Redesigning a minibinder against importin subunit beta-1

The target is the importin N-terminal domain of mouse importin subunit beta-1.

Target sequence: AQKFLERAAVENLPTFLVELSRVLANPGNSQVARVAAGLQIKNSLTSKDPDIKAQYQQRWLAIDANARREVKNYVLQTLGT

Starting binder sequence: SLTPEQKAEYKEDLKLLKKARKQVRELNGGGDDDDDDDDDDDDEATEALARKNPKEAKYAVRYAILKARGYSPKEIKEILKEIDAQ

Predicted complex (target, then binder):
Amino acid sequence: AQKFLERAAVENLPTFLVELSRVLANPGNSQVARVAAGLQIKNSLTSKDPDIKAQYQQRWLAIDANARREVKNYVLQTLGT
Amino acid sequence: SLTPEQKAEYKEDLKLLKKARKQVRELNGGGDDDDDDDDDDDDEATEALARKNPKEAKYAVRYAILKARGYSPKEIKEILKEIDAQ
Repeated sequence: AQKFLERAAVENLPTFLVELSRVLANPGNSQVARVAAGLQIKNSLTSKDPDIKAQYQQRWLAIDANARREVKNYVLQTLGT
Repeated sequence: SLTPEQKAEYKEDLKLLKKARKQVRELNGGGDDDDDDDDDDDDEATEALARKNPKEAKYAVRYAILKARGYSPKEIKEILKEIDAQ
């Protein structure tokens, strides 16, 4: 299941991350859904394995800047803006 | 090749995400002083919470996958509702 999700994320990573960040930001979603969304975003951006972390860092920064900004705006909304 | 500005952006993005995740998990942001800290404790608490409600925990990820594959929000809700009914 985890490898399937990672492959699906790579096929349209910007949309995947934006949708997860929308779930994280929406207090109408259950705490469980919001926590799960946040964990999946984190696991898409970084890793404990240094080689994978470097790959994910480059992958995140290669995403269209507008999509990165949209994700960050939802993260900021979560923090109470 | 990554510029210093890009590397700084990545680091700040992770820091911001870490704060938001802790806030959603708990109302008080205790522990956000450890910026270099590993997220092991957060991941374990998150997984334990997800196991209490596995259907809801999977909703966000399944929604995002279907959205990435081009389904409309209405179609996604219908698909996930049918999966839940089975």

Every structure and every effect on binding described here is a computed prediction, and nothing has been measured.

1. What does Thr46→Asp do to the starting binder? The threonine, in the binder's second helix, rests against target Val35 and Leu39. Predicted affinity rises, and this mutant becomes the incumbent, the design on which further replacements are made. Asp46 keeps only the Val35 contact, while binder Gln23 gains a hydrogen bond to the backbone of target Leu79. The new carboxylate forms no salt bridge, so its own contacts do not explain the gain.

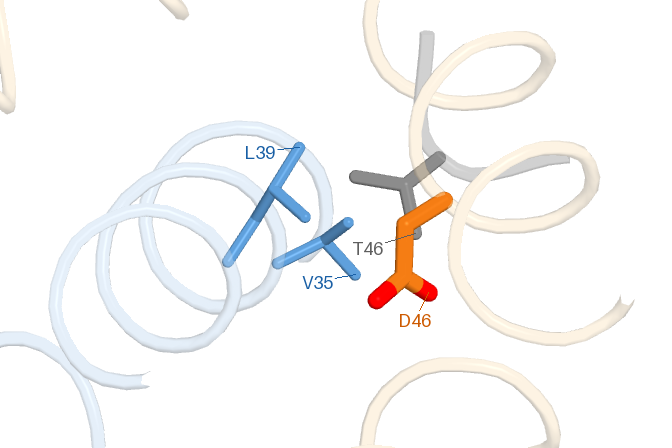
Thr46→Asp beside target Val35 and Leu39, with the old side chain in gray, the new one in orange and target residues in blue. Dashes in these pictures mark polar contacts in a single prediction; some don't hold up in repeat predictions, and the text doesn't count them.

2. How does the binder respond to Lys67→Ser? The lysine, in the third helix, lies against target Glu19 and forms a salt bridge with it. The replacement is predicted to be neutral, and the incumbent stays. Serine still touches Glu19 without pairing charges, which suggests that this salt bridge contributes little.

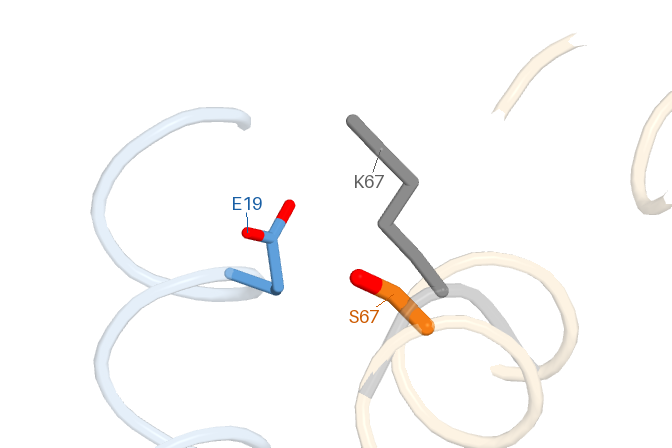
Lys67→Ser next to target Glu19.

3. What comes of Gln23→Lys + Leu49→Ile? Gln23, in the first helix, touches target Leu79 and hydrogen-bonds to the backbone there and at Thr78. Leu49, in the second, meets target Gln31 and Val35. The mutant is a better predicted binder, and both replacements carry forward. Lys23 retains only the bond to Leu79, while Ile49 adds target Val32. Either residue could be responsible, since they change together.

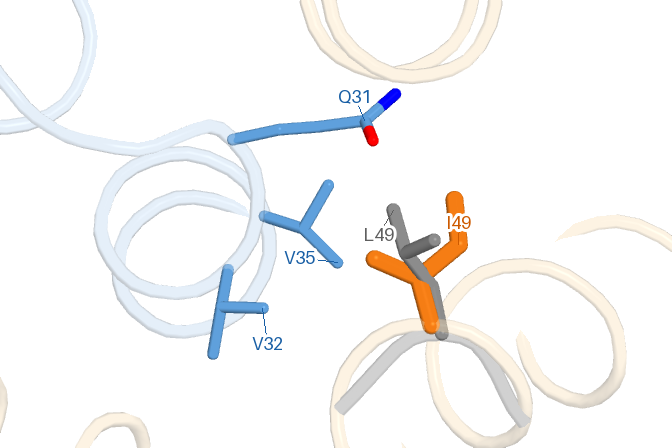
Leu49→Ile among target Gln31, Val32 and Val35.

4. How does an aromatic ring fare in Ile65→Tyr? This third-helix isoleucine sits against target Leu5, Ala8, Ala9 and Phe16. The result is a predicted gain and a new incumbent. Tyrosine trades Ala9 for target Phe4 and keeps the rest. A ring plausibly suits this nonpolar patch, although isoleucine also covers it, so the source of the advantage is uncertain.

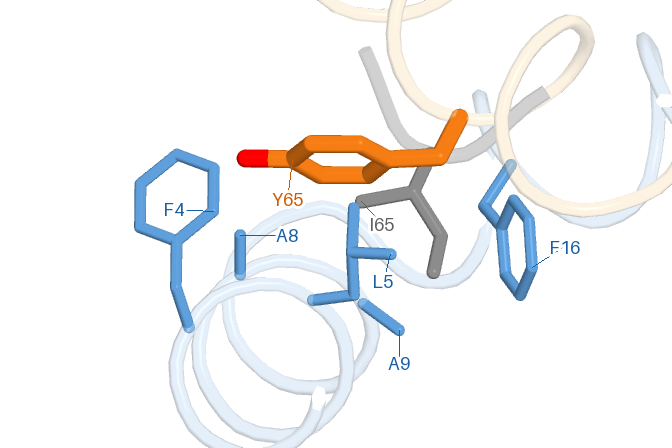
Ile65→Tyr with target Phe4, Leu5, Ala8, Ala9 and Phe16.

5. What happens with Ala20→Met + Val61→Leu + Arg69→Ser? Ala20, in the first helix, touches target Thr78 and Leu79. In the third, Val61 meets target Phe16, Ala36 and Gln40, and Arg69 only grazes target Asn12. Predicted affinity holds about level, so none is kept. Met20 adds target Val75, Leu61 exchanges Phe16 for target Leu5, and Ser69 stays marginal. Binder Leu16 and Lys19 lose their contacts with target Leu76 and Leu79, so the packing may simply be redistributed.

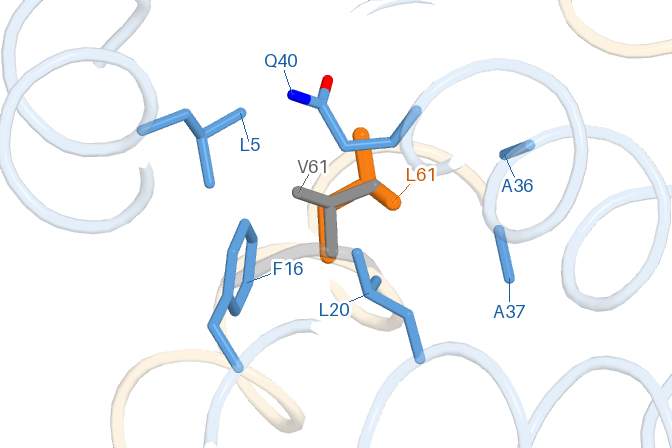
Val61→Leu with target residues including Leu5, Phe16, Ala36 and Gln40.

6. What is the effect of Asp13→Val in the first helix? The aspartate lies against target Trp60 and Lys72, with a hydrogen bond to the former and a salt bridge to the latter. The mutant slightly underperforms in silico and is set aside. Valine merely touches Trp60, and binder Glu9 loses its own bridge to Lys72 while gaining a hydrogen bond to Trp60. A nonpolar side chain may be a poor match for these polar groups.

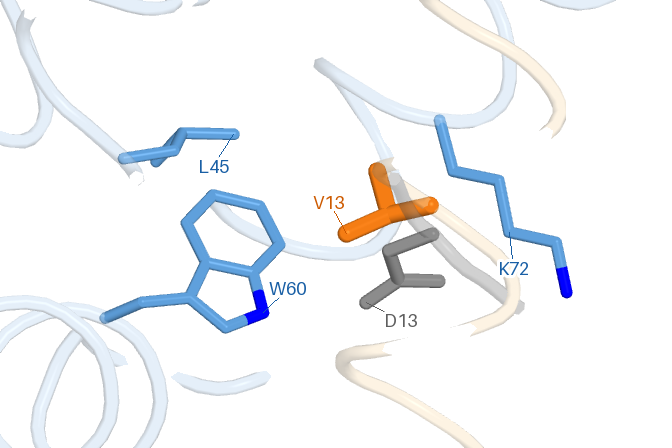
Asp13→Val near target Leu45, Trp60 and Lys72.

7. What if Ile49→Leu restores the original residue? Isoleucine contacts target Gln31, Val32 and Val35. The reversal is predicted to be neutral, so Ile49 remains. Leucine gives up Val32, apparently at little cost. This hints that Lys23 matters more to the third mutant's predicted gain, though position 65 has changed since then.

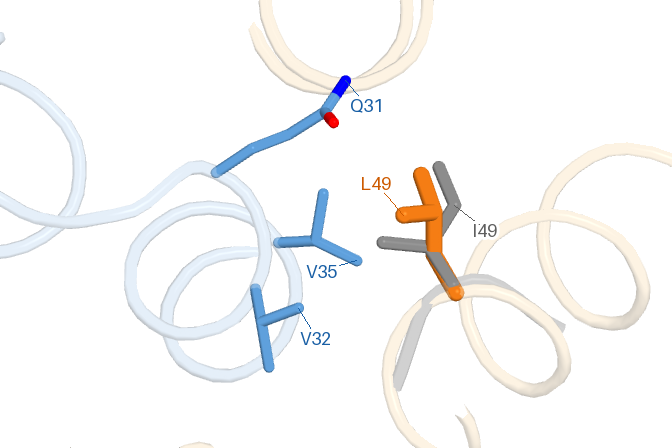
Ile49→Leu beside target Gln31, Val32 and Val35.

8. Where does Ala50→Ile + Lys67→Arg + Arg69→Gln lead? Ala50, in the second helix, hardly reaches target Val32, Lys67 pairs with target Glu19 near target Arg22, and Arg69 brushes target Asn12. Predicted affinity rises slightly, making this the incumbent. Ile50 settles against target Val35 and Ala36. Arg67 stays near Arg22 and touches Glu19 without a salt bridge, and Gln69 has no lasting target contact. The added nonpolar packing is a possible cause, but no replacement is tested alone.

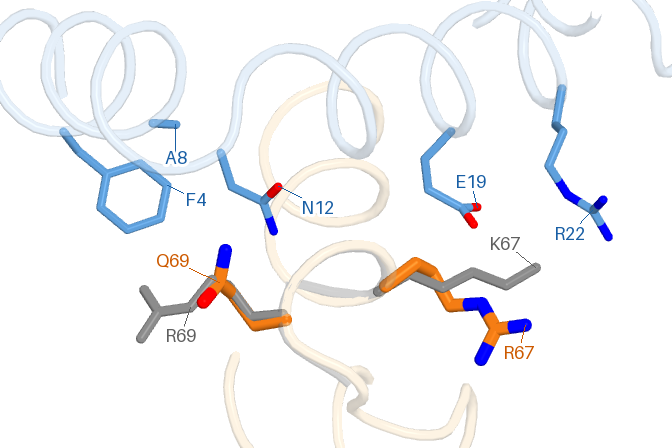
Lys67→Arg and Arg69→Gln with target residues including Asn12, Glu19 and Arg22.

9. How does Leu17→Asn + Ile49→Glu + Val61→Trp compare? Leu17, in the first helix, leans on target Ile41 and Lys42, Ile49 on target Gln31, Val32 and Val35, and Val61 on target Ala36 and Gln40. This is a poorer predicted binder, and it is dropped. Each new residue makes a hydrogen bond to the target: Asn17 to the Gly38 backbone, Glu49 to Gln31 and Trp61 to the Ala36 backbone. However, Leu17's packing disappears, as do the salt bridges to target Lys72. The new bonds probably fail to repay those losses and the cost of stripping water from polar groups.

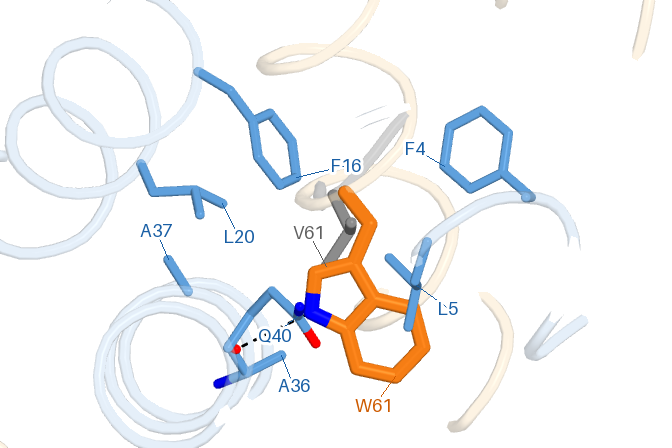
Val61→Trp amid target residues including Leu5, Ala36 and Gln40.

10. What follows from the double reversal Ile50→Ala + Tyr65→Ile? Ile50 touches target Val35 and Ala36, and Tyr65 now touches only target Phe16. Predicted affinity is essentially unchanged, and the incumbent stands. Ala50 all but leaves the interface, while Ile65 reaches target Leu5 and Ala9 as well as Phe16. The two effects may cancel, or both may be small in this setting.

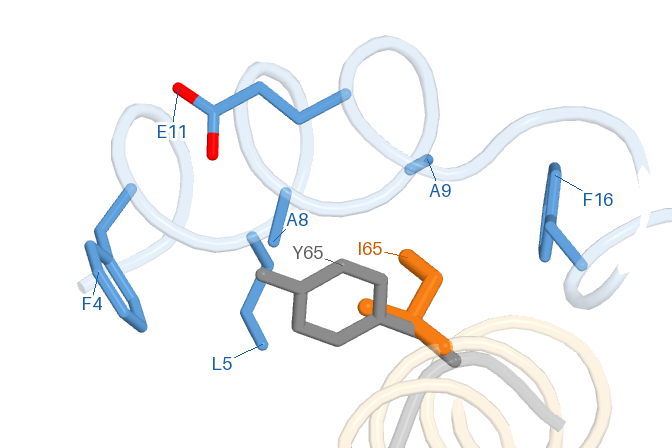
Tyr65→Ile facing target residues including Leu5, Ala9 and Phe16.

11. What does Ile49→Glu + Glu56→Leu + Ala60→Leu bring? Ile49 covers target Gln31, Val32 and Val35. In the third helix, Glu56 hydrogen-bonds to target Ser30 and touches Val32, while Ala60 meets target Ala33. The combination is predicted to be deleterious and goes no further. Leu60 spreads onto target Leu20, Val23, Ala36 and Ala37, but Leu56 loses the hydrogen bond and Glu49 puts a charge against the valines. Glu49 also appears in the ninth mutant, making it a suspect, though an unproven one.

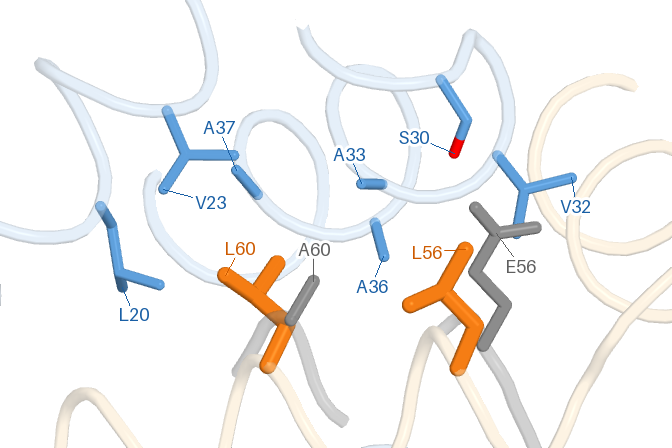
Ala60→Leu and Glu56→Leu with target residues including Leu20, Ser30, Val32 and Ala33.

12. How does Leu2→Trp + Arg21→Glu + Lys23→Asn turn out? Leu2, in the binder's opening loop, touches target Gln57, Gln58 and Leu61. In the first helix, Arg21 lies against target Gly38 and the like-charged Lys42, and Lys23 bonds to the backbone of target Leu79. Predicted affinity falls, leaving the incumbent in place. Glu21 does form a salt bridge with Lys42, but Trp2 shifts from Gln57 to target Ala62, and Asn23 scarcely reaches Leu79. Binder Tyr10, Leu14 and Leu16 also lose contacts, so disturbance along the helix may outweigh the new charge pair.

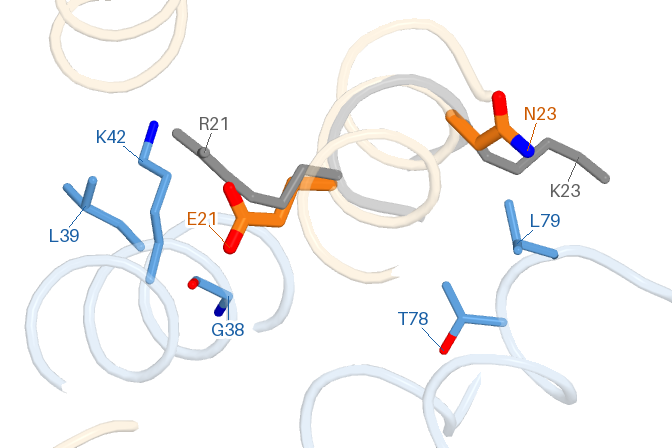
Arg21→Glu and Lys23→Asn near target Gly38, Leu39, Lys42, Thr78 and Leu79.

13. What does trimming a side chain with Val24→Ala do? This first-helix valine rests on target Arg34, and its backbone hydrogen-bonds to target Gln31. There is neither a clear predicted gain nor a loss, and valine stays. Alanine lacks the hydrogen bond but still reaches Arg34, so a small side chain seems sufficient.

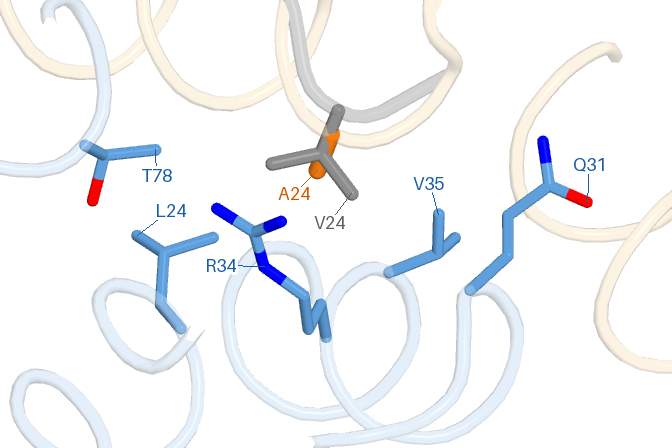
Val24→Ala with target residues including Gln31 and Arg34.

14. And what of Val24→Ile + Ala64→Pro + Arg67→Gly? Val24 engages target Gln31 and Arg34, third-helix Ala64 sits on target Phe16, Glu19 and Leu20, and Arg67 touches Glu19 near target Arg22. The mutant roughly matches the incumbent in silico and is not adopted. Ile24 adds target Thr78, Pro64 keeps alanine's partners, and Gly67 loses steady contact. Proline and glycine usually destabilize helices, so any such cost here appears small or offset.

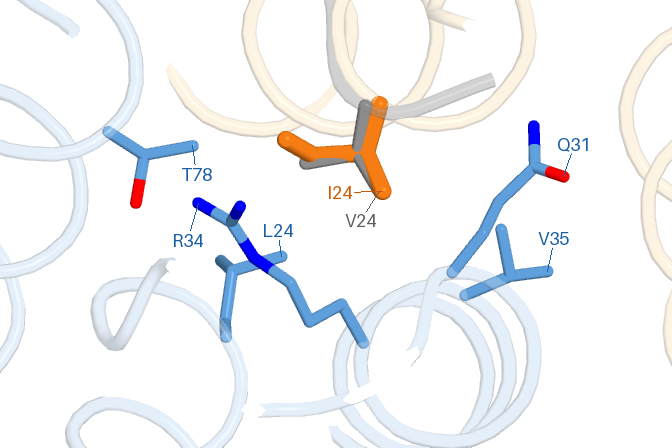
Val24→Ile with target residues including Gln31, Arg34 and Thr78.

15. What happens when Asp13→Asn removes a charge but keeps the shape? The aspartate has its hydrogen bond to target Trp60 and salt bridge to target Lys72. The replacement is predicted to be neutral, and Asp13 is retained. Like valine, asparagine loses both interactions and simply touches Trp60. Those losses alone therefore cannot explain valine's slight deficit, which may instead reflect its nonpolar character or branched shape.

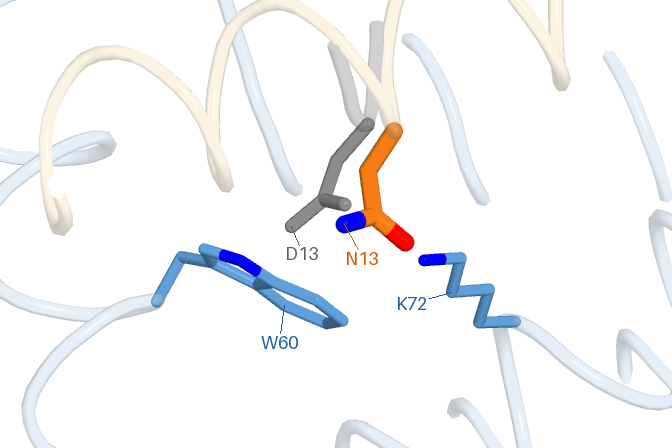
Asp13→Asn beside target Trp60 and Lys72.

16. How does the pair Lys23→Arg + Ile49→Leu fare? Lys23 bonds to the backbone of target Leu79, and Ile49 contacts target Gln31, Val32 and Val35. Predicted affinity barely moves, and neither is kept. Arg23 lies against Leu79 without the hydrogen bond, and Leu49 retains only Gln31. The general chemistry at these positions may matter more than the exact contacts.

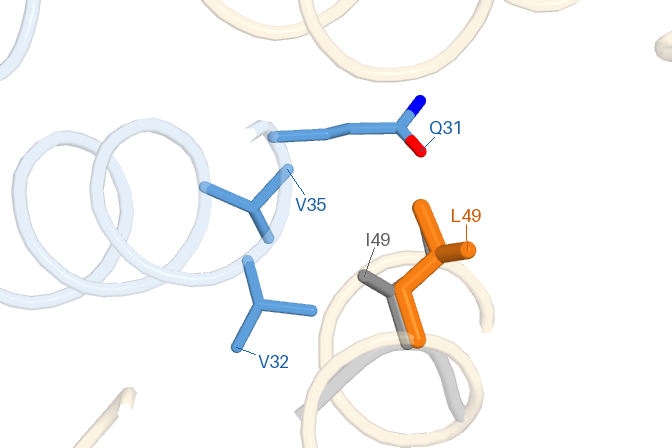
Ile49→Leu with target Gln31, Val32 and Val35.

The best design overall is the eighth mutant, a far better predicted binder than the start, with a confidently modelled interface. It carries Gln23→Lys + Thr46→Asp + Leu49→Ile + Ala50→Ile + Ile65→Tyr + Lys67→Arg + Arg69→Gln.

Final binder sequence: SLTPEQKAEYKEDLKLLKKARKKVRELNGGGDDDDDDDDDDDDEADEAIIRKNPKEAKYAVRYAYLRAQGYSPKEIKEILKEIDAQ

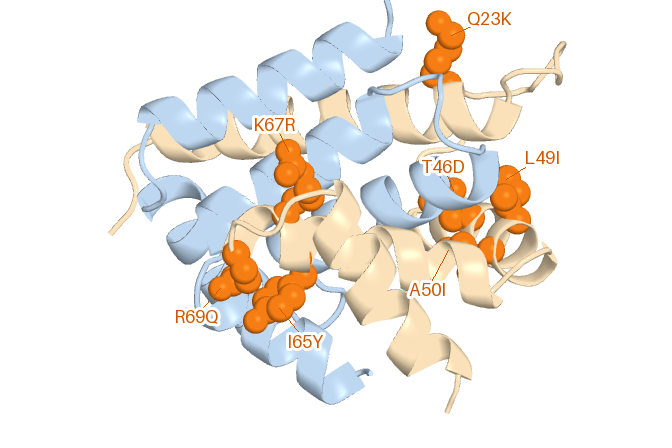
The final complex, with the target in pale blue, the binder in pale orange and side chains that differ from the start as orange spheres.

What does this target want from a binder? The predictions favor a first helix with a nonpolar face: binder Leu14 and Leu17 against the target's Ile41 to Thr46 stretch, and binder Leu16 and Ala20 against its Val75 to Leu79 stretch. Polar contacts surround that face, with binder Tyr10 bonding to target Leu45 and Thr46, and binder Glu9, Asp13, Asp40 and Asp43 pairing with target Arg68, Lys72, Lys48 and Lys42. Most of these roles rest on the modelled structure alone. Position 13 appears to prefer a small polar residue, charged or not.

Across the other helices, the favored pattern is aspartate at binder position 46, isoleucine or leucine at 49 near target Val35, and largely nonpolar residues at 61, 64 and 65 facing target Ala36, Leu20 and Phe16. Asp46 and Tyr65 each give a predicted gain alone, although Tyr65 and Ile50 can be reverted together at no clear cost. A long, positive side chain seems to suit binder position 23, while 24, 67 and 69 tolerate variety.

The predictions lean mildly against valine at 13. They more plainly disfavor combinations that make Leu17 polar or Ile49 acidic, or that loosen the first helix's contacts, though no single replacement can be blamed. In those mutants, extra hydrogen bonds, wider packing or a new salt bridge are not enough to preserve predicted affinity.